The target is a DNA primase/nucleoside triphosphatase C-terminal domain-containing protein from Micrococcaceae.

Target sequence (possibly a single domain): MTMSDYSRFISDCIAADAGEDHGLTDDELYGVYISWCALRRQIPEPCKAFWAAMAKLGFDERRRINRRYVRPGLRMTGPAAVDYILASRASLA

Starting nanobody, numbered sequentially along the chain: QVQLQESGGGLVQAGGSLRLSCAASGRTDSIYAIGWFRQAPGKEREFVATVDWDDGDTVYADFVKGRFTLSRDNAKNMVYLQMNSLKPEDTAVYYCGALLEVDDGLLSADNAYWGQGTQVTVSS

Predicted structure:
Amino acid sequence: MTMSDYSRFISDCIAADAGEDHGLTDDELYGVYISWCALRRQIPEPCKAFWAAMAKLGFDERRRINRRYVRPGLRMTGPAAVDYILASRASLA
Amino acid sequence: QVQLQESGGGLVQAGGSLRLSCAASGRTDSIYAIGWFRQAPGKEREFVATVDWDDGDTVYADFVKGRFTLSRDNAKNMVYLQMNSLKPEDTAVYYCGALLEVDDGLLSADNAYWGQGTQVTVSS
């Protein structure tokens, strides 16, 4: 997967306009990336490679907000976010 | 609050077709997306298809390609899943799920709403 592909993931799935008291955890950011790959029929990169790419794109800062470590100012959008949020909840009873 | 009501499930032989319906009511003006998900016994719920409520753009899971078609009727707040060429592995409870967008543009599981599910059984 190229840096162009990672930039497309960010463009498709991430908005950097959340307030300074909001952000995405590592699990949320990698989770939506997994969903994005699945929707495109791509095998996701291992998390190590993913985080190296995120660092190159400027998303390596972590901040503690509300007892959680998050990448600040980020929110998820798009169909991959819908898949991540709705499919990642506990199974329906 | 949004209420979702699925219908159209049933028993069908392999190769057959079913059309599922999802009726949305309540605060439908805040819907970000509606989608179909399915859960077979002992398995995790999996994504089937979703539609963006603003522009109508649809996305399908890879296993669906060519067999299922998602459509909507904006005037009636209805979403449909036309399922063709059904296989026994499509047997599951199918759920309609809606995700609402809150005022600050945030998407959260706290704003997810589900129907009761409709059983689809495909016999071999």
């Amino acid at each position: 997967m190229t840096m162009s592909d990672y930039s497309r993931f960010i463009s498709d799935c991430i908005a950097a306009d959340a307030g300074e008291d909001h952000g995405l955890t590592d699990d949320e950011l990698y989770g939506v990336y997994i969903s994005w790959c699945a929707l495109r029929r791509q095998i996701p990169e291992p998390c190590k490679a993913f985080w190296a790419a995120m660092a190159k794109l400027g998303f390596d800062e972590r901040r503690r907000i509300n007892r959680r470590y998050v990448r600040p100012g980020l929110r998820m959008t798009g169909p991959a976010a819908v898949d991540y949020i709705l499919a990642s909840r506990a199974s329906l009873a | 609050q949004v209420q979702l009501q699925e219908s159209g499930g049933g028993l069908v032989q392999a190769g057959g077709s079913l059309r599922l319906s999802c009726a949305a009511s309540g605060r439908t003006d805040s819907i970000y997306a509606i989608g179909w998900f399915r859960q077979a016994p002992g398995k995790e719920r999996e994504f089937v298809a979703t539609v963006d409520w603003d522009d109508g753009d649809t996305v399908y899971a890879d296993f669906v390609k060519g067999r299922f078609t998602l459509s909507r009727d904006n005037a009636k707040n209805m979403v449909y899943l036309q399922m063709n060429s059904l296989k026994p592995e499509d047997t599951a409870v199918y759920y309609c799920g809606a995700l609402l967008e809150v005022d600050d543009g945030l998407l959260s599981a706290d704003n997810a709403y589900w129907g009761q599910g409709t059983q689809v059984t495909v016999s071999s």

All structures and binding effects described here were inferred by computation, not observed in experiments.

The first step, p.Gly105Pro in the nanobody's CDR3, was strongly disfavored by the calculation. The backbone of Gly105 had formed a hydrogen bond to target Arg75, whereas the variant could not be placed reliably on the target. Proline restricts the backbone and lacks an amide hydrogen, either of which may have upset this contact.

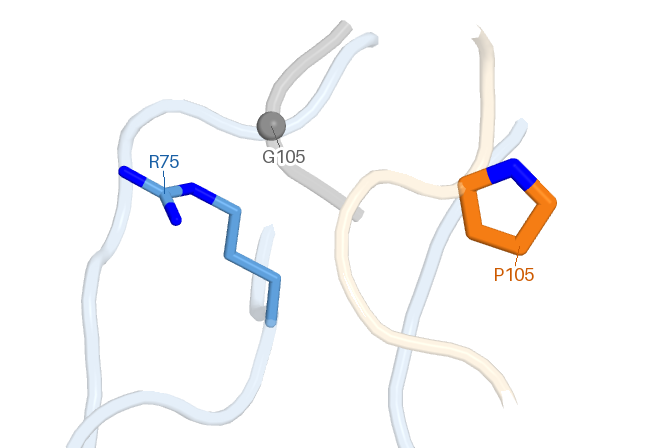
p.Gly105Pro overlaid on the earlier design's pose near target Arg75, with the old side chain gray, the new one orange and target residues blue. Each close-up shows one of several predicted models, with close polar atoms joined by dashes; the discussion ignores those that don't recur across predictions.

In CDR2, p.Val59Phe gave higher predicted affinity. Valine had rested against target Pro79, and phenylalanine reached Leu39 as well. Covering more of this nonpolar surface apparently outweighed a weakened contact between binder Ala33 and target Val82. The variant became the current lead.

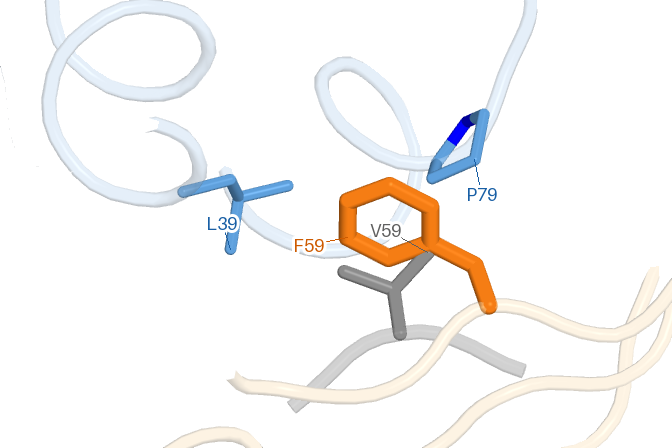
p.Val59Phe with target Leu39 and Pro79.

The pair p.Ala33Trp/p.Leu99Gly ranked far worse. Ala33 in CDR1 had grazed target Val82, and Leu99 in CDR3 had lain against Val82 and Ile85; the variant had no dependable binding mode. Crowding by tryptophan, loss of leucine's hydrophobic contacts, or both could have been responsible.

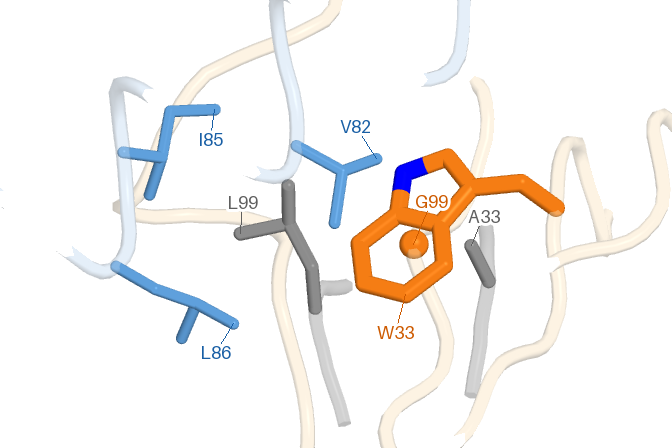
p.Ala33Trp/p.Leu99Gly with target Val82, Ile85 and Leu86.

The CDR3 mutations p.Leu106Ile/p.Ser108Tyr produced a better predicted binder. Isoleucine kept leucine's contacts with target His22 and Arg75. Serine had only brushed target Ile85, but tyrosine lay against His22 and hydrogen-bonded to it. Binder Ala112 also met target Arg89, and binder Trp114 gained a hydrogen bond to the Leu86 backbone. Both mutations were carried forward, although this step could not separate their contributions.

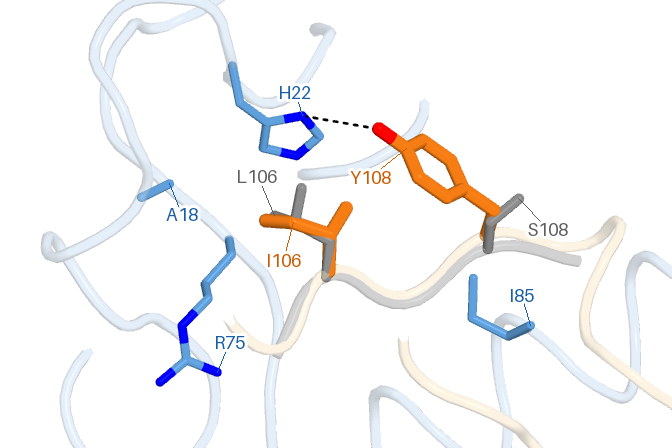
p.Leu106Ile/p.Ser108Tyr with target Ala18, His22, Arg75 and Ile85.

With p.Ala109Thr in CDR3, predicted affinity was essentially unchanged. Alanine had lightly touched target Ile85 and Arg89. Threonine settled against Ile85, and framework Arg45 reached target Ala90, but these contacts brought no clear benefit, so alanine stayed.

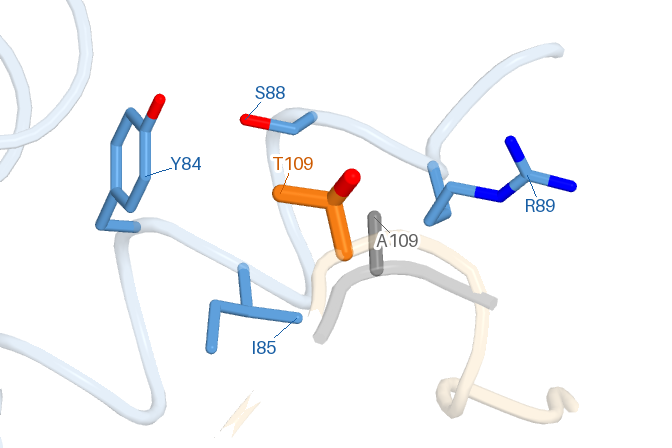
p.Ala109Thr with target Tyr84, Ile85, Ser88 and Arg89.

The mutation p.Gly105Asp ranked far worse. Gly105 made only slight contact with target Arg75 in the current lead, and aspartate merely skimmed Arg75 and Met76, forming no salt bridge. The contacts did not explain so large a loss, though an unpaired charge or a strained loop might have contributed.

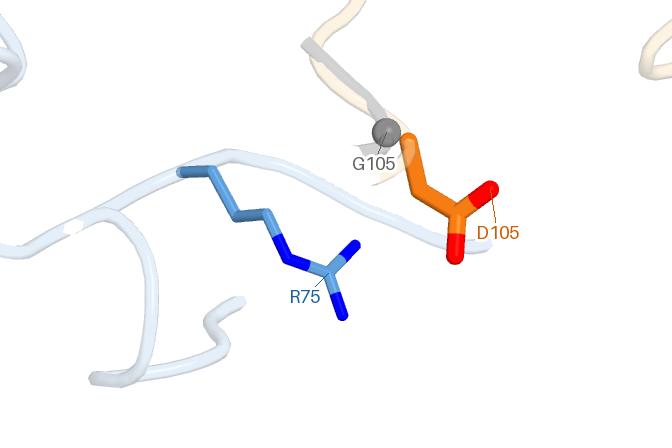
p.Gly105Asp with target Arg75.

At the base of CDR3, p.Gly97Val lowered predicted affinity. Valine made fuller contact with target Leu86 than glycine had, but binder Leu107 lost Met76, Ala112 lost Arg89, and Trp114 lost its hydrogen bond to the Leu86 backbone. The added bulk probably shifted the loop, costing more than it gained locally.

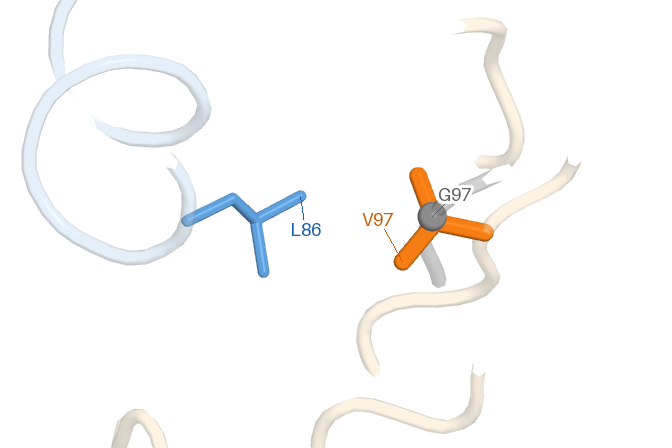
p.Gly97Val with target Leu86.

The calculation strongly disfavored p.Leu107Trp in CDR3. Leucine had nestled against target Met76 and Ile85, while tryptophan left the binder's placement uncertain. The site likely had too little room for an indole ring.

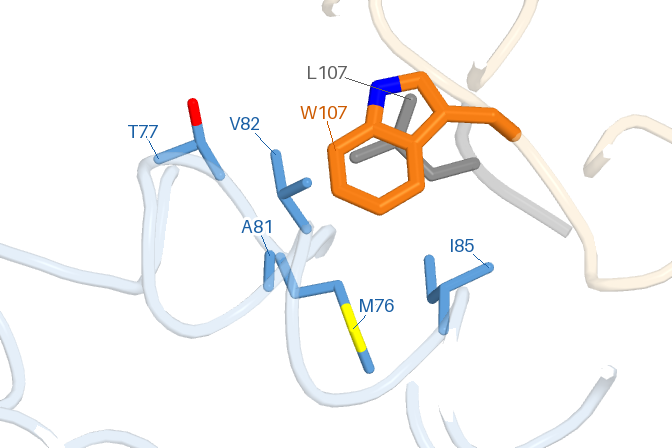
p.Leu107Trp with target Met76, Ala81, Val82 and Ile85.

The combination p.Leu99Asn/p.Leu107Asp was a much poorer predicted binder. Together, the leucines had covered target Met76, Val82 and Ile85, and their replacement yielded no trustworthy complex. Burying polar groups against nonpolar side chains is costly, a plausible explanation that could not be assigned to either mutation alone.

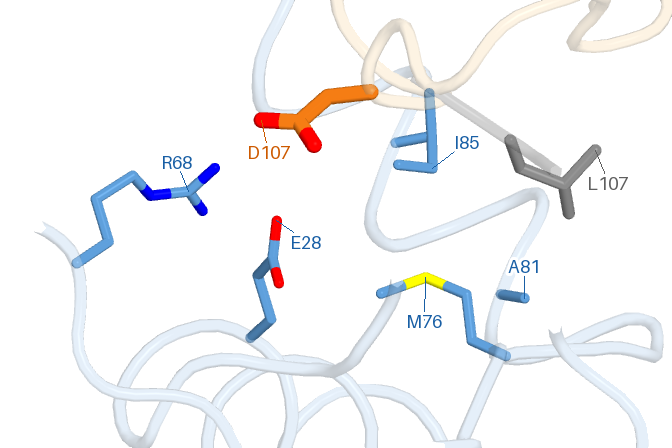
p.Leu107Asp overlaid on the earlier design's pose, with target Glu28, Arg68, Met76, Ala81 and Ile85.

In the next step, p.Ile106Arg ranked about level with the current lead. Arginine kept the contact with target His22 and formed a salt bridge to Asp17, but gave up isoleucine's contact with Arg75. These changes may have offset each other, and isoleucine was retained.

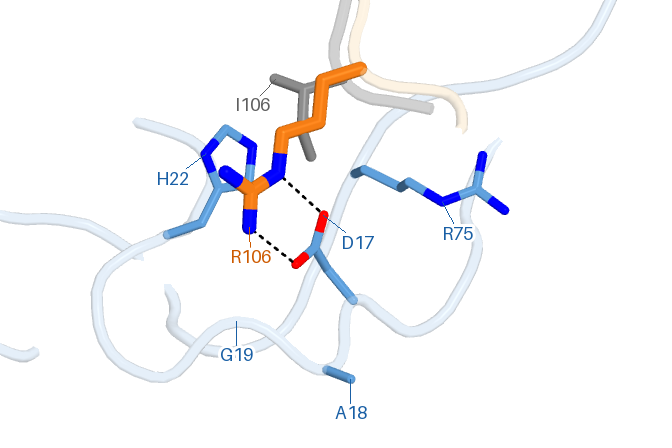
p.Ile106Arg with target Asp17, Ala18, His22 and Arg75.

Predicted affinity rose with p.Ala109Val. Where alanine had just reached target Ile85 and Arg89, valine fitted against both and against Ser88. Valine resembles threonine in shape but has a methyl in place of the hydroxyl, suggesting that this spot rewarded nonpolar bulk. The variant became the current lead.

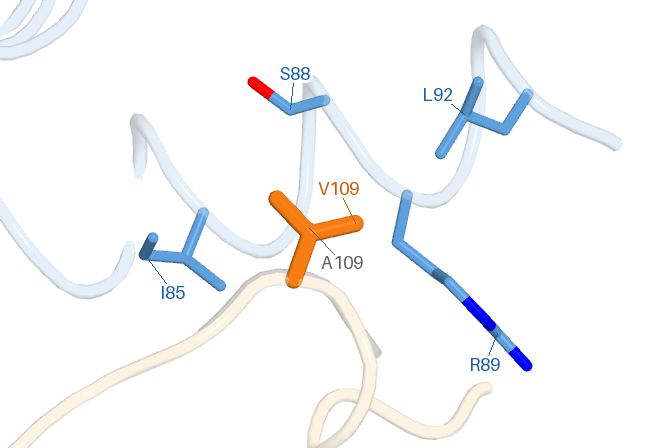
p.Ala109Val with target Ile85, Ser88, Arg89 and Leu92.

The mutation p.Gly97Arg ranked far worse. Glycine had sat at the edge of target Leu86, but the variant adopted a different pose, with arginine hydrogen-bonding to the backbone of Ala55 and Lys56 and forming a salt bridge to Asp60. As with valine, the original arrangement seemed to lack room for a side chain here.

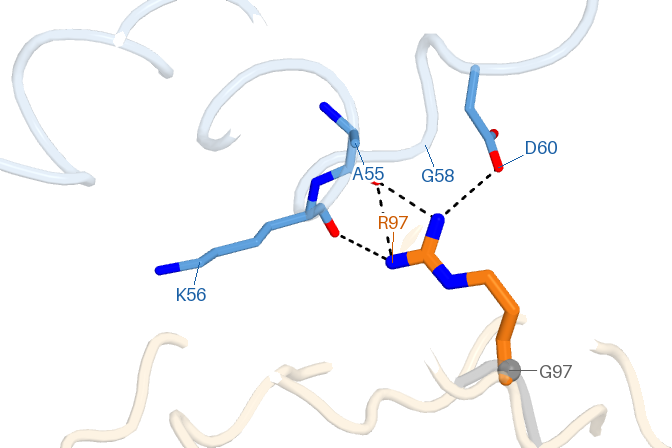
p.Gly97Arg with the earlier binder overlaid on the new pose, showing target Ala55, Lys56 and Asp60.

The truncation p.Tyr108Ala was disfavored by the calculation. It removed both the ring contact and the hydrogen bond with target His22, leaving a faint touch on Ile85. New contacts from binder Arg45 to target Ala90 and from Trp114 to the Arg89 backbone did not compensate, which suggested that tyrosine had contributed to the earlier paired gain.

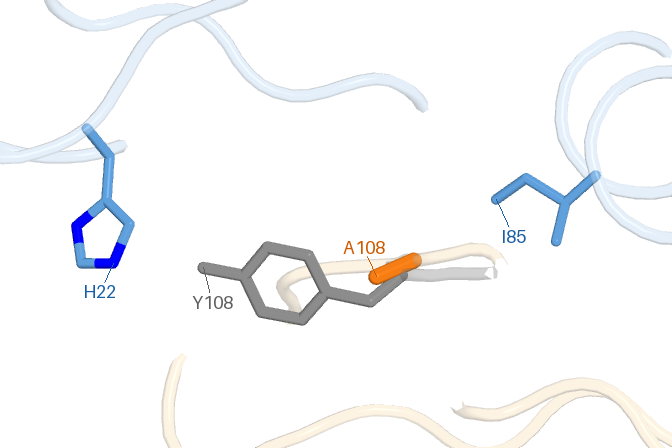
p.Tyr108Ala with target His22 and Ile85.

In CDR3, p.Leu99Val/p.Ala112Gly gave a better predicted binder. Val99 kept target Val82 and Ile85 and added Leu86. Gly112 gave up alanine's contacts with Leu86 and Arg89 but preserved the backbone hydrogen bond to Arg89. Binder Leu107 gained contact with Ile85, Val109 moved from Ser88 and Arg89 to Tyr84, and Tyr108 lost its hydrogen bond to His22. The smaller residues may together have let the loop sit more snugly on the target helix, and both were carried forward.

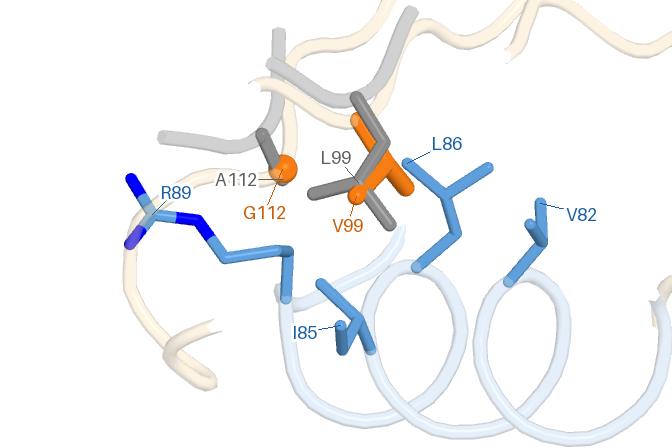
p.Leu99Val/p.Ala112Gly with target Val82, Ile85, Leu86 and Arg89.

The calculation was largely indifferent to p.Phe59Tyr/p.Gly105Ala. Tyrosine covered target Leu39 and Pro79 as phenylalanine had. Alanine lost glycine's backbone hydrogen bond to Arg75 and only grazed Arg75 and Met76. Position 105 thus appeared to tolerate a methyl group, at least in this pairing, but neither mutation was kept.

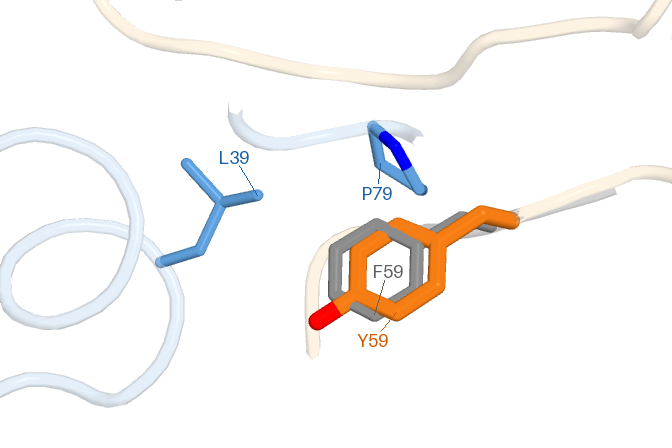
p.Phe59Tyr with target Leu39 and Pro79.

Predicted affinity also held steady with p.Tyr108Ile. Isoleucine abandoned target His22 and scarcely reached Ile85, while binder Val109 regained Ser88 and Arg89, and Asp110 formed a salt bridge to Arg89. These gains may have made up for the missing ring, so the His22 contact appeared replaceable. Tyrosine stayed in the current lead.

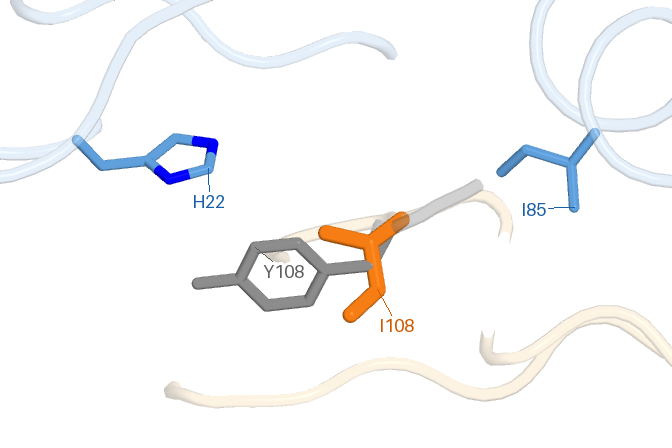
p.Tyr108Ile with target His22 and Ile85.

The pair p.Tyr32Glu/p.Ile106Tyr ranked worse. In CDR1, Tyr32 had lain against target Val82 and hydrogen-bonded to the Gly78 backbone; glutamate made no lasting contact. Tyr106 kept His22 and Arg75 and added a hydrogen bond to His22, but lost Ala18, while binder Tyr108 lost His22. Contacts gained from Val109 to target Ser88 and from Asp110 to Arg89 did not suffice. Either the loss of Tyr32 or competition for His22 could have caused the decline.

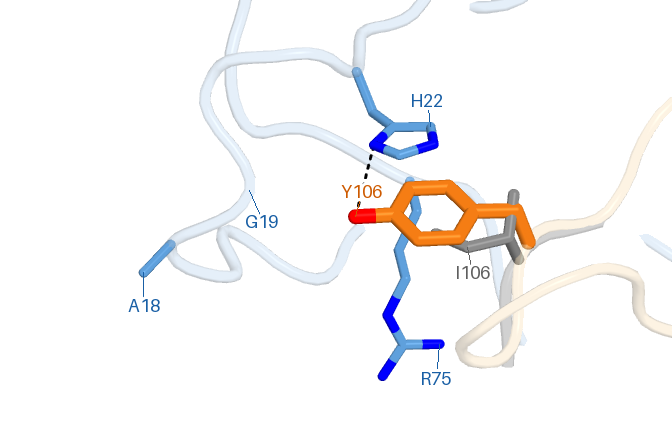
p.Ile106Tyr with target Ala18, Gly19, His22 and Arg75.

The best design overall carried p.Val59Phe/p.Leu99Val/p.Leu106Ile/p.Ser108Tyr/p.Ala109Val/p.Ala112Gly. It ranked far better than the starting nanobody, and its interface was predicted with confidence.

Final sequence: QVQLQESGGGLVQAGGSLRLSCAASGRTDSIYAIGWFRQAPGKEREFVATVDWDDGDTFYADFVKGRFTLSRDNAKNMVYLQMNSLKPEDTAVYYCGAVLEVDDGILYVDNGYWGQGTQVTVSS

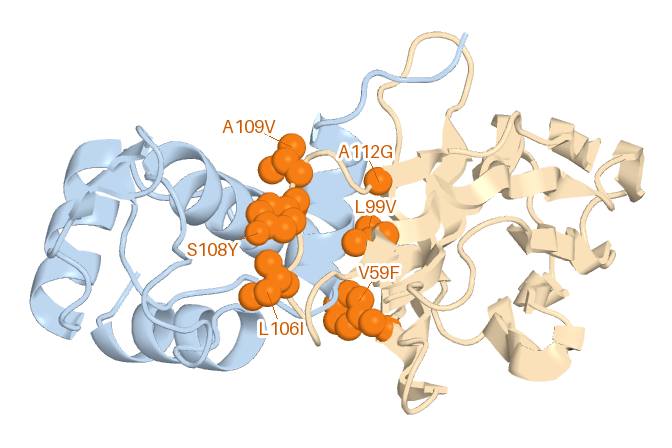
The final complex, with the target pale blue, the binder pale orange and side chains that differ from the start as orange spheres.

For this target, the predictions favored close hydrophobic coverage of the helix spanning Pro79 to Ser88, especially Val82, Ile85 and Leu86. Moderately sized aliphatic residues suited binder positions 99, 107 and 109, with Leu107 also covering target Met76. An aromatic ring at 59 bridged Leu39 and Pro79, while Tyr32, Phe37, Phe47 and Trp114 supplied further aromatic contacts. Against the target's His22 loop, isoleucine or arginine served at 106, and tyrosine or isoleucine at 108. Hydrogen bonds tied Gly105 to target Arg75, Asp110 and Gly112 to Arg89, and Tyr32 and Trp114 to the target backbone.

The predictions favored keeping glycine at 97 and a small, neutral residue at 105. They disfavored proline or aspartate at 105, tryptophan at 107, alanine at 108, and combinations that stripped hydrophobic side chains from 99 and 107 or replaced Tyr32. A new salt bridge or local contact was not sufficient in itself: the favored designs improved the nonpolar fit while keeping the rest of CDR3 on the target.